# Designing a minibinder for a DUF6883 domain

The target is a DUF6883 domain-containing protein from Cyanophyceae.

Target sequence: MKLKEIVSDLFIDPRKLAEYALNSDNPAGSDKAIIFQRRLGFDRENYELLLAQISAKTLDAEAILGLNDKHGQRYTVDLEIVGTQGQQEIVRTGWIVEPGSNVARLVTLFVRR

Starting binder: QPLTPEERRAKVLGPALKDAMLTLWKRHGIGTDEEFEEFVRGTPYNGAANRKMAKDFLRRLERTKERKRRAAAQ

Predicted structure:
């Protein structure tokens, strides 16, 4: 089942990308940020390159059903992403759809091994 | 002039970035196909150009989404 069969749009907070997922100085997410830099060359100064690809590819990708609770239904979406030096990696993205919403909000991402 | 190593590597990212942008351009109705070709026209495939193009594109996308939200509220 593709994510576009479930939602009509995505919401990606650029601050979540720049300050949490791609900021190696942030202790809460520094391991993920280091891997993004090493494997794909993304950091807080060029995050738009990653954001554009995630924004373009997610709705057409397969959605893996995740946890459902009072905050909403979660989905996992794996994406092929091209890095700054032409690297190709799978980035695992996590989304939540709040009750009554037709928009998936990005909550986690990391380079899948 | 032969491409620098960085320029050669950027040639892989450049097309992938343009494909992503075209997908979003069409999905959100940002503009015509001709306007998209003009937006990407002549941009060399290098890291600085790729970053600038992505930044400019995402700004256009957000403006388009905002216009649609305002129109839907009227």
């Amino acid at each position: 089942m593709k994510l576009k069969e479930i939602v009509s749009d995505l919401f990606i907070d650029p601050r979540k990308l720049a300050e949490y997922a791609l900021n190696s100085d942030n202790p809460a997410g520094s391991d993920k940020a280091i891997i993004f830099q090493r494997r794909l060359g993304f950091d807080r100064e060029n995050y738009e390159l990653l954001l554009a690809q995630i924004s373009a590819k997610t709705l057409d990708a397969e959605a893996i059903l995740g946890l459902n609770d009072k905050h909403g239904q979660r989905y996992t979406v794996d994406l092929e992403i091209v890095g700054t030096q032409g690297q190709q990696e799978i980035v695992r993205t996590g989304w939540i759809v709040e009750p009554g919403s037709n928009v998936a909000r990005l909550v986690t991402l990391f380079v899948r091994r | 002039q032969p491409l620098t190593p960085e320029e050669r590597r950027a040639k892989v990212l450049g097309p992938a970035l343009k494909d992503a942008m075209l997908t979003l351009w069409k999905r959100h109705g940002i503009g015509t196909d001709e306007e998209f070709e003009e937006f990407v026209r002549g941009t060399p495939y290098n890291g600085a150009a790729n970053r600038k193009m992505a930044k400019d594109f995402l700004r256009r996308l957000e403006r388009t989404k905002e216009r649609k939200r305002r129109a839907a509220a009227q």

All structures and outcomes here are computed predictions rather than measurements, and real binding may differ.

## Trial 1

Does the binder attach better after p.Ala20Thr in its first helix?

Result: No, it is predicted to attach far less well. Binder Ala20 rests against target Gln53, whereas with threonine no reliable binding arrangement emerges. The branched side chain may crowd this spot or suit the helix poorly. The starting binder remains the best design so far.

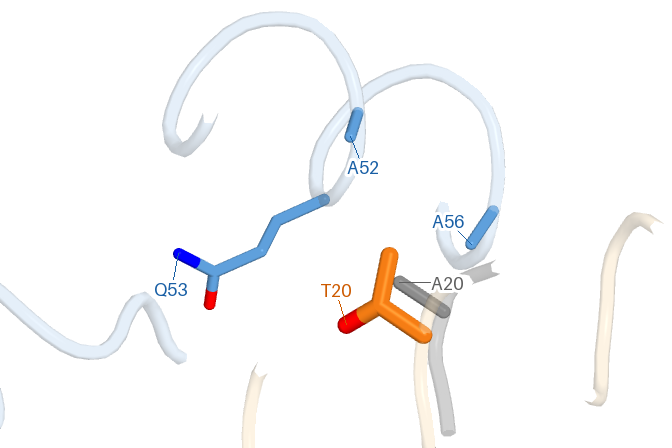
Binder edit p.Ala20Thr, with the old side chain gray, the new one orange, and target Ala52, Gln53 and Ala56 blue. Dashes in these pictures mark polar contacts in a single prediction; the text goes by what most predictions agree on, which may be fewer bonds.

## Trial 2

How does p.Arg27Met, also in helix 1, alter recognition of the target?

Result: Predicted recognition worsens sharply, so arginine stays. Binder Arg27 hydrogen-bonds to the backbone of target Ser55 and Ala56, lies against Leu59 and forms a salt bridge with Asp60. Methionine has neither charge nor a side-chain hydrogen-bond donor, which may be why the binder's placement becomes uncertain.

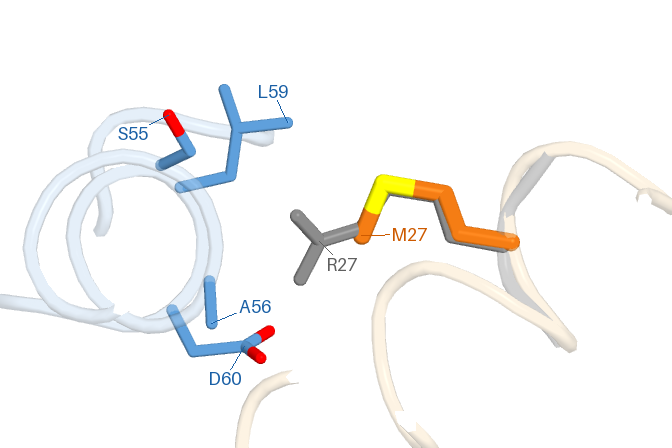
Edit p.Arg27Met, laid onto the earlier pose, beside target Ser55, Ala56, Leu59 and Asp60.

## Trial 3

Do p.Leu13Phe and p.Leu24Gly, together in helix 1, damage the interface?

Result: Yes, predicted binding suffers greatly, and both are dropped. Binder Leu13 originally contacts target Val82 and Thr84, while binder Leu24 meets target Ser55 and Ala56. The variant sits differently, with its Phe13 against target Phe11 and Ile12 and its Gly24 grazing target Glu48. Added bulk, lost packing or both could be responsible.

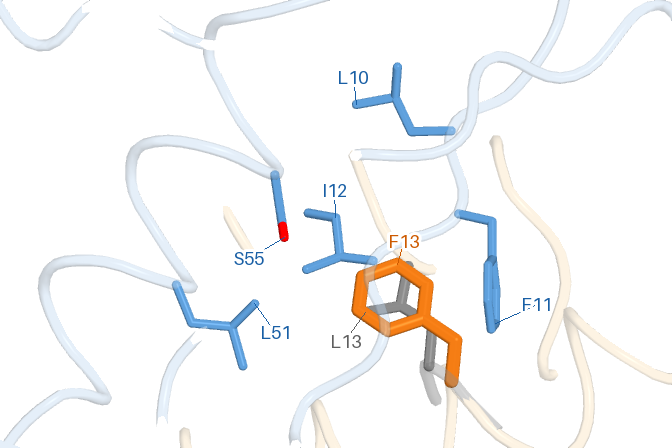
Edit p.Leu13Phe, with the old binder laid onto the new pose, near target Leu10, Phe11 and Ile12.

## Trial 4

Is attachment better after p.Arg9Lys and p.Leu24Glu in helix 1?

Result: No, modelled attachment is far poorer, and neither edit is kept. Binder Arg9 originally hydrogen-bonds to target Gln85, but the variant cannot be placed reliably. Lysine has less reach, and glutamate brings charge to where leucine covers target Ser55 and Ala56. Either could matter.

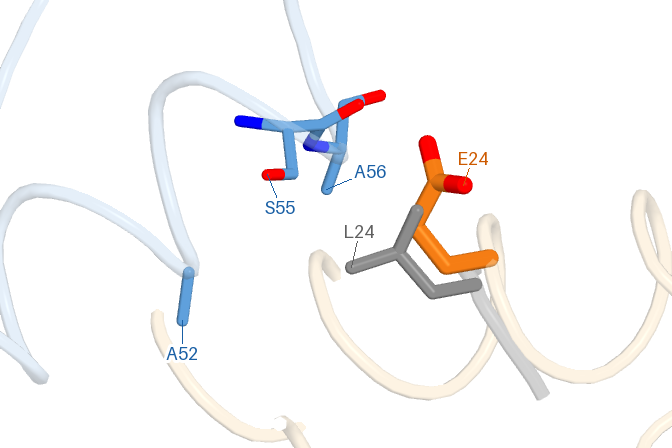
Edit p.Leu24Glu beside target Ala52, Ser55 and Ala56.

## Trial 5

What does p.Arg27His do to recognition?

Result: Recognition is expected to worsen greatly, so the edit is discarded. Histidine still touches target Leu59 but loses arginine's backbone hydrogen bonds and its salt bridge to target Asp60. It may be too short to reach a polar partner.

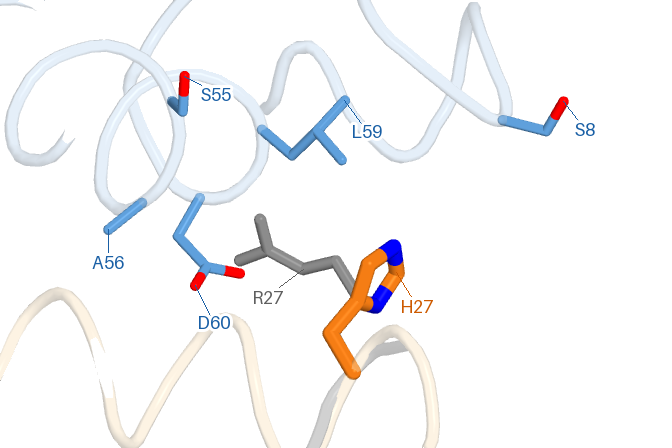
Edit p.Arg27His among target Ser55, Ala56, Leu59 and Asp60.

## Trial 6

Does p.Ala54Val, in helix 3, harm the interface?

Result: No, it benefits predicted binding and gives the best design so far. Binder Ala54 contacts target Glu48, and valine reaches target Leu49 as well. Its extra methyl groups plausibly extend the hydrophobic packing.

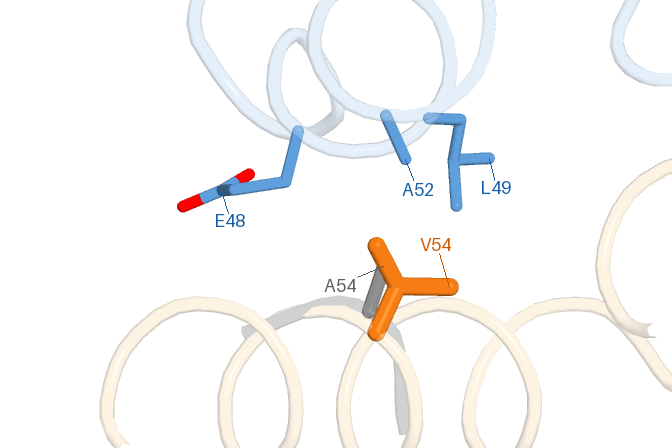
Edit p.Ala54Val beside target Glu48, Leu49 and Ala52.

## Trial 7

Does the binder, now carrying Val54, attach better after p.Ala20Leu?

Result: No, computed attachment is much weaker, so alanine stays. In place of alanine's fit against target Gln53, there is no dependable model of the complex. Leucine suits helices well, so crowding is a likelier explanation for both this and the threonine result.

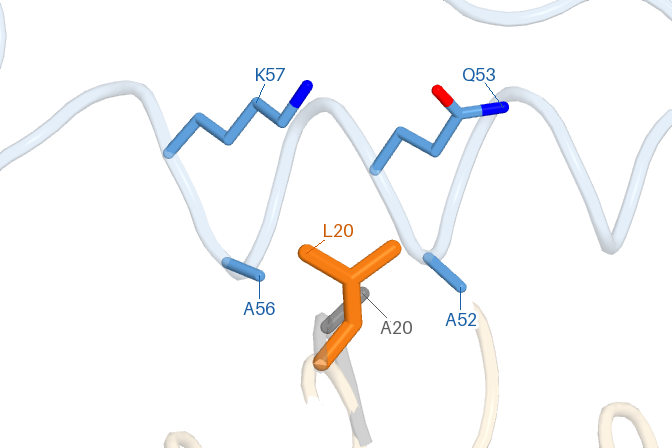
Edit p.Ala20Leu near target Ala52, Gln53, Ala56 and Lys57.

## Trial 8

How does p.Arg51Lys, in helix 3, affect recognition?

Result: Predicted recognition is about the same, and the edit is not carried forward. Binder Arg51 lies against target Asn46 and Leu49, while lysine keeps only Asn46. Another long, positive side chain seems an adequate substitute.

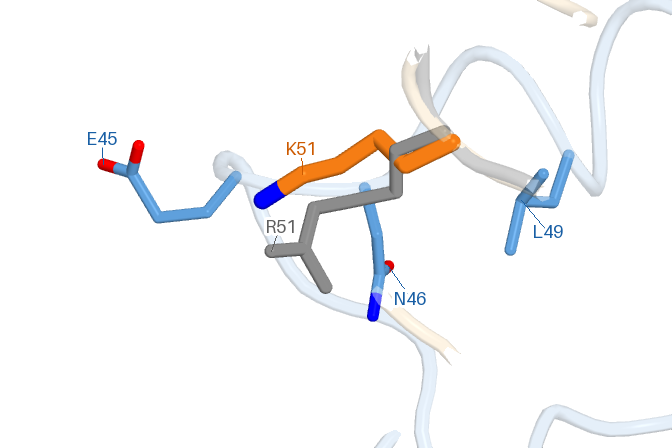
Edit p.Arg51Lys beside target Glu45, Asn46 and Leu49.

## Trial 9

Does p.Ala16Ser, in helix 1, damage the interface?

Result: Yes, binding is expected to suffer, so alanine remains. Both side chains touch target Val82, but with serine, binder Ala20 loses its packing against target Gln53. A hydroxyl may sit poorly beside nonpolar valine and nudge the helix.

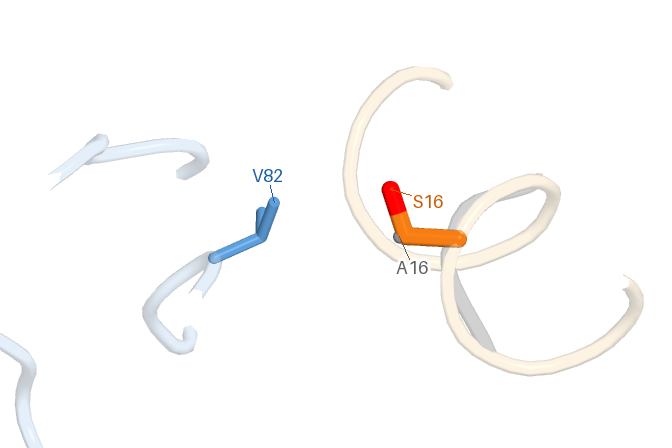
Edit p.Ala16Ser next to target Val82.

## Trial 10

Does the binder hold on better with p.Leu17Tyr in helix 1?

Result: No, its predicted hold is far weaker, and leucine stays. Either residue contacts target Leu49, but with tyrosine, binder Leu13 loses target Val82. The bulky ring may disturb neighbouring packing, though the contacts hardly explain so large a drop.

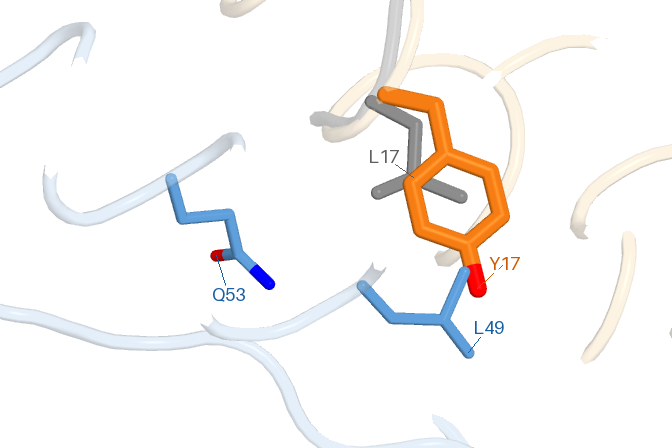
Edit p.Leu17Tyr beside target Leu49 and Gln53.

## Trial 11

How does recognition change with p.Gly47Leu in helix 3?

Result: Modelled recognition improves, making this the best design so far. Binder Gly47 has no consistent partner, whereas leucine meets target Thr84. Binder Arg9 also gains packing against target Thr84, and binder Arg51 against target Glu45. The benefit could come from these contacts or from replacing a flexible glycine within a helix.

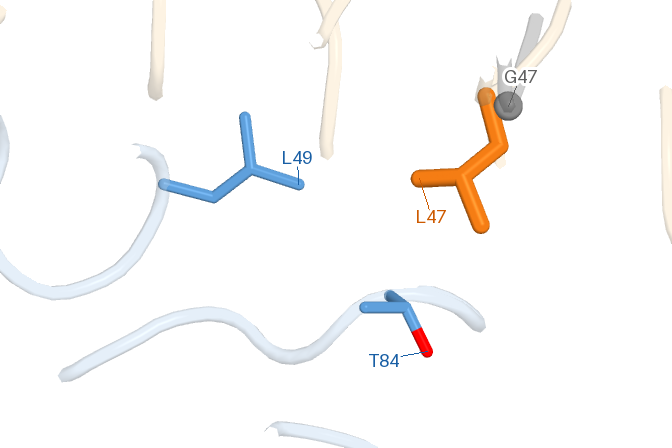
Edit p.Gly47Leu near target Leu49 and Thr84.

## Trial 12

Do p.Ala20Phe in helix 1 and p.Lys65Tyr in helix 3 harm the interface?

Result: Yes, predicted binding suffers severely, and both are discarded. Beforehand, binder Ala20 only brushes target Ala52, Gln53 and Ala56, and binder Lys65 skims target Asp9 and Leu10. Afterwards, no convincing arrangement appears. Crowding at position 20 would fit earlier trials, but tyrosine may contribute.

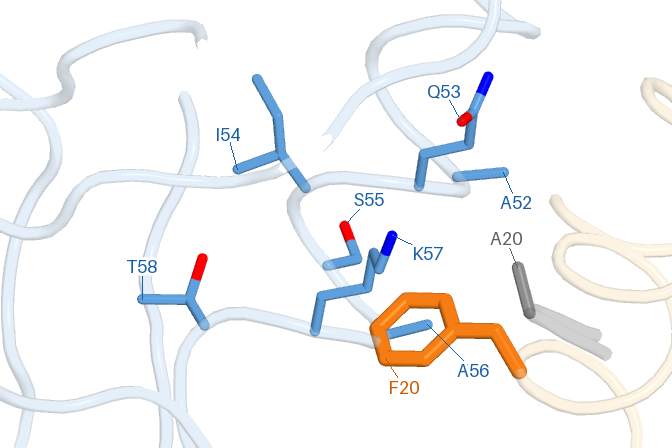
Edit p.Ala20Phe, laid onto the earlier pose, near target Ala52, Gln53 and Ala56.

## Trial 13

Does the binder attach better after p.Val12Ile and p.Pro15Glu in helix 1?

Result: Yes, it is predicted to attach better, and both are carried forward. Binder Val12 contacts target Val82, Gly86 and Gln88, while isoleucine keeps only Gly86. Neither residue at binder position 15 consistently touches the target. Binder Arg51 shifts its packing from target Glu45 to Leu49, and binder Arg9 loses target Thr84. These contacts do not explain the gain. Removing proline may steady the helix, but neither edit is tested alone.

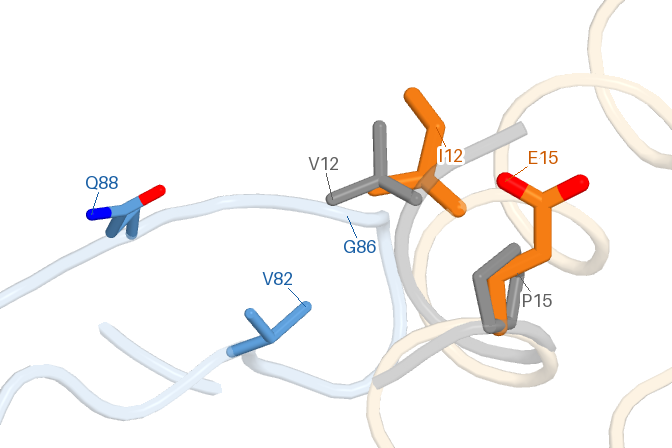
Edits p.Val12Ile and p.Pro15Glu with target Val82, Gly86 and Gln88.

## Trial 14

How does p.Thr23Ala, in helix 1, alter recognition?

Result: Computed recognition is essentially unchanged, and threonine stays. Binder Thr23 rests on target Ala56, which alanine scarcely reaches, suggesting that this contact contributes little.

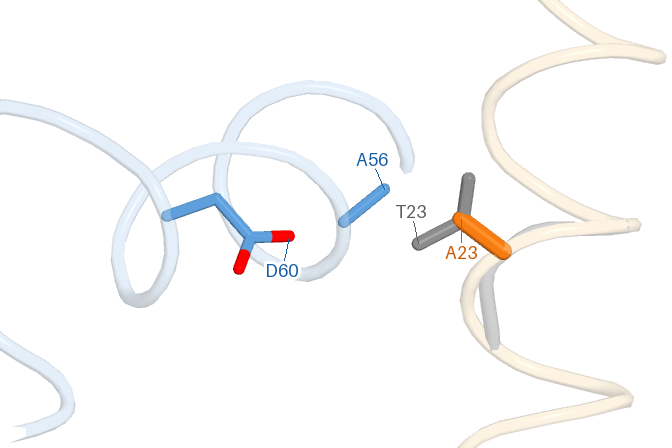
Edit p.Thr23Ala beside target Ala56 and Asp60.

## Trial 15

Does p.Leu47Ala damage the interface?

Result: No, predicted binding holds about level, and leucine is retained. Alanine gives up target Thr84, binder Leu13 gains target Gly83, and binder Arg51 loses a salt bridge to target Glu48. Since alanine and leucine both favor helices, the gain in trial 11 may owe more to removing glycine than to added packing.

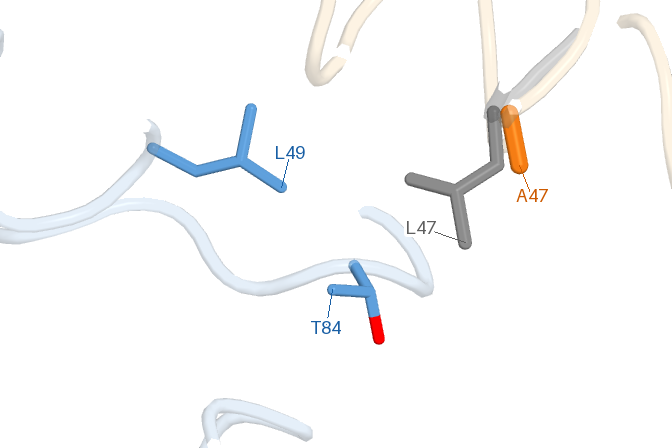
Edit p.Leu47Ala near target Leu49 and Thr84.

## Trial 16

Is attachment better after p.Arg27Tyr?

Result: No, it is expected to be about as before, so arginine stays. Tyrosine keeps target Leu59 and trades arginine's polar contacts for a hydrogen bond to the backbone of target Ser8. Methionine and histidine show no such anchor, which may explain the difference, although they appear in an earlier, possibly less tolerant design.

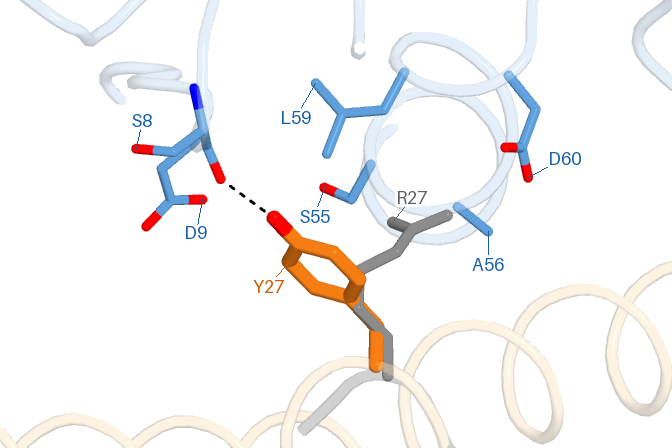
Edit p.Arg27Tyr among target Ser8, Ser55, Ala56, Leu59 and Asp60.

## Trial 17

How do p.Arg51Ile and p.Val54Arg, both in helix 3, alter recognition?

Result: Predicted recognition worsens greatly, and neither is kept. Binder Ile51 retains target Leu49 but loses the Glu45 backbone hydrogen bond, Asn46 packing and Glu48 salt bridge. Binder Arg54 keeps valine's partners, adds target Ala52 and forms its own salt bridge to target Glu48, which binder Lys55 no longer lies against. Relocating the charge apparently does not compensate, though either edit could cause the loss.

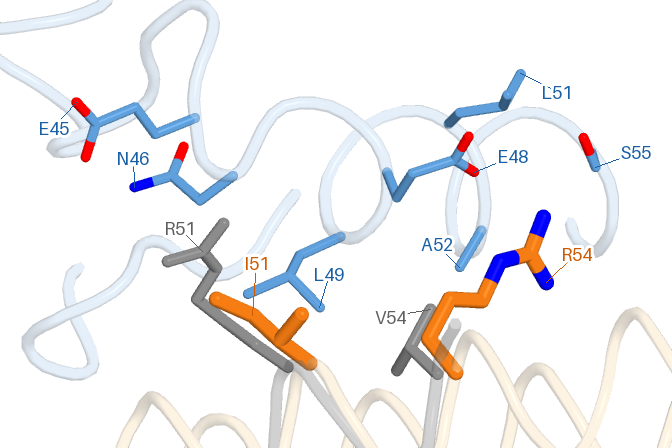
Edits p.Arg51Ile and p.Val54Arg near target Glu45, Asn46, Glu48, Leu49 and Ala52.

## What this target wants from a binder

The overall best design carries p.Val12Ile, p.Pro15Glu, p.Gly47Leu and p.Ala54Val. It is predicted to be far better than the start, with a confidently modelled interface.

Final binder: QPLTPEERRAKILGEALKDAMLTLWKRHGIGTDEEFEEFVRGTPYNLAANRKMVKDFLRRLERTKERKRRAAAQ

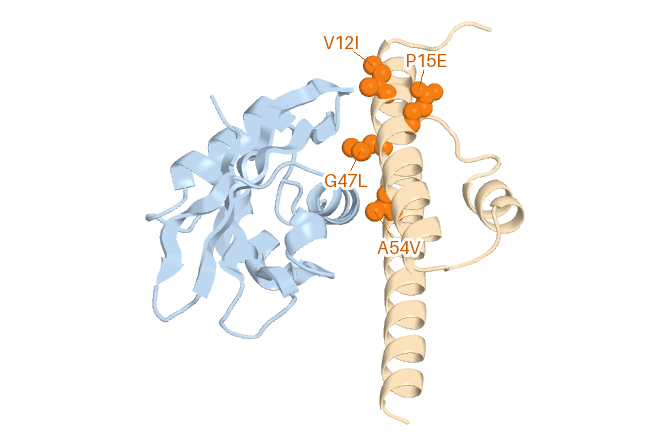
The final complex, with the target pale blue, the binder pale orange and side chains that differ from the start as orange spheres.

In binder helix 1, the predictions favor small alanines at 16 and 20, facing target Val82 and Gln53, and leucine at 17 against target Leu49. Binder Arg9, Leu13 and Leu24 also carry the interface, meeting target Gln85, Val82 and Ala56 respectively, though none is tested alone. Position 27 appears to need a long side chain that lies against target Leu59 and hydrogen-bonds to the target backbone, as arginine and tyrosine do.

In binder helix 3, the predictions favor a long, positive residue at 51, near target Glu45 and Glu48, and a compact hydrophobic one at 54, against target Glu48 and Leu49. Leucine or alanine serves at 47. Binder Lys55 and Leu58 add packing against target Glu48, with alternatives untested.

The predictions argue against enlarging binder position 20, adding a hydroxyl at 16 or placing a bulky ring at 17. More tentatively, they favor keeping glycine and proline out of the helical positions examined here.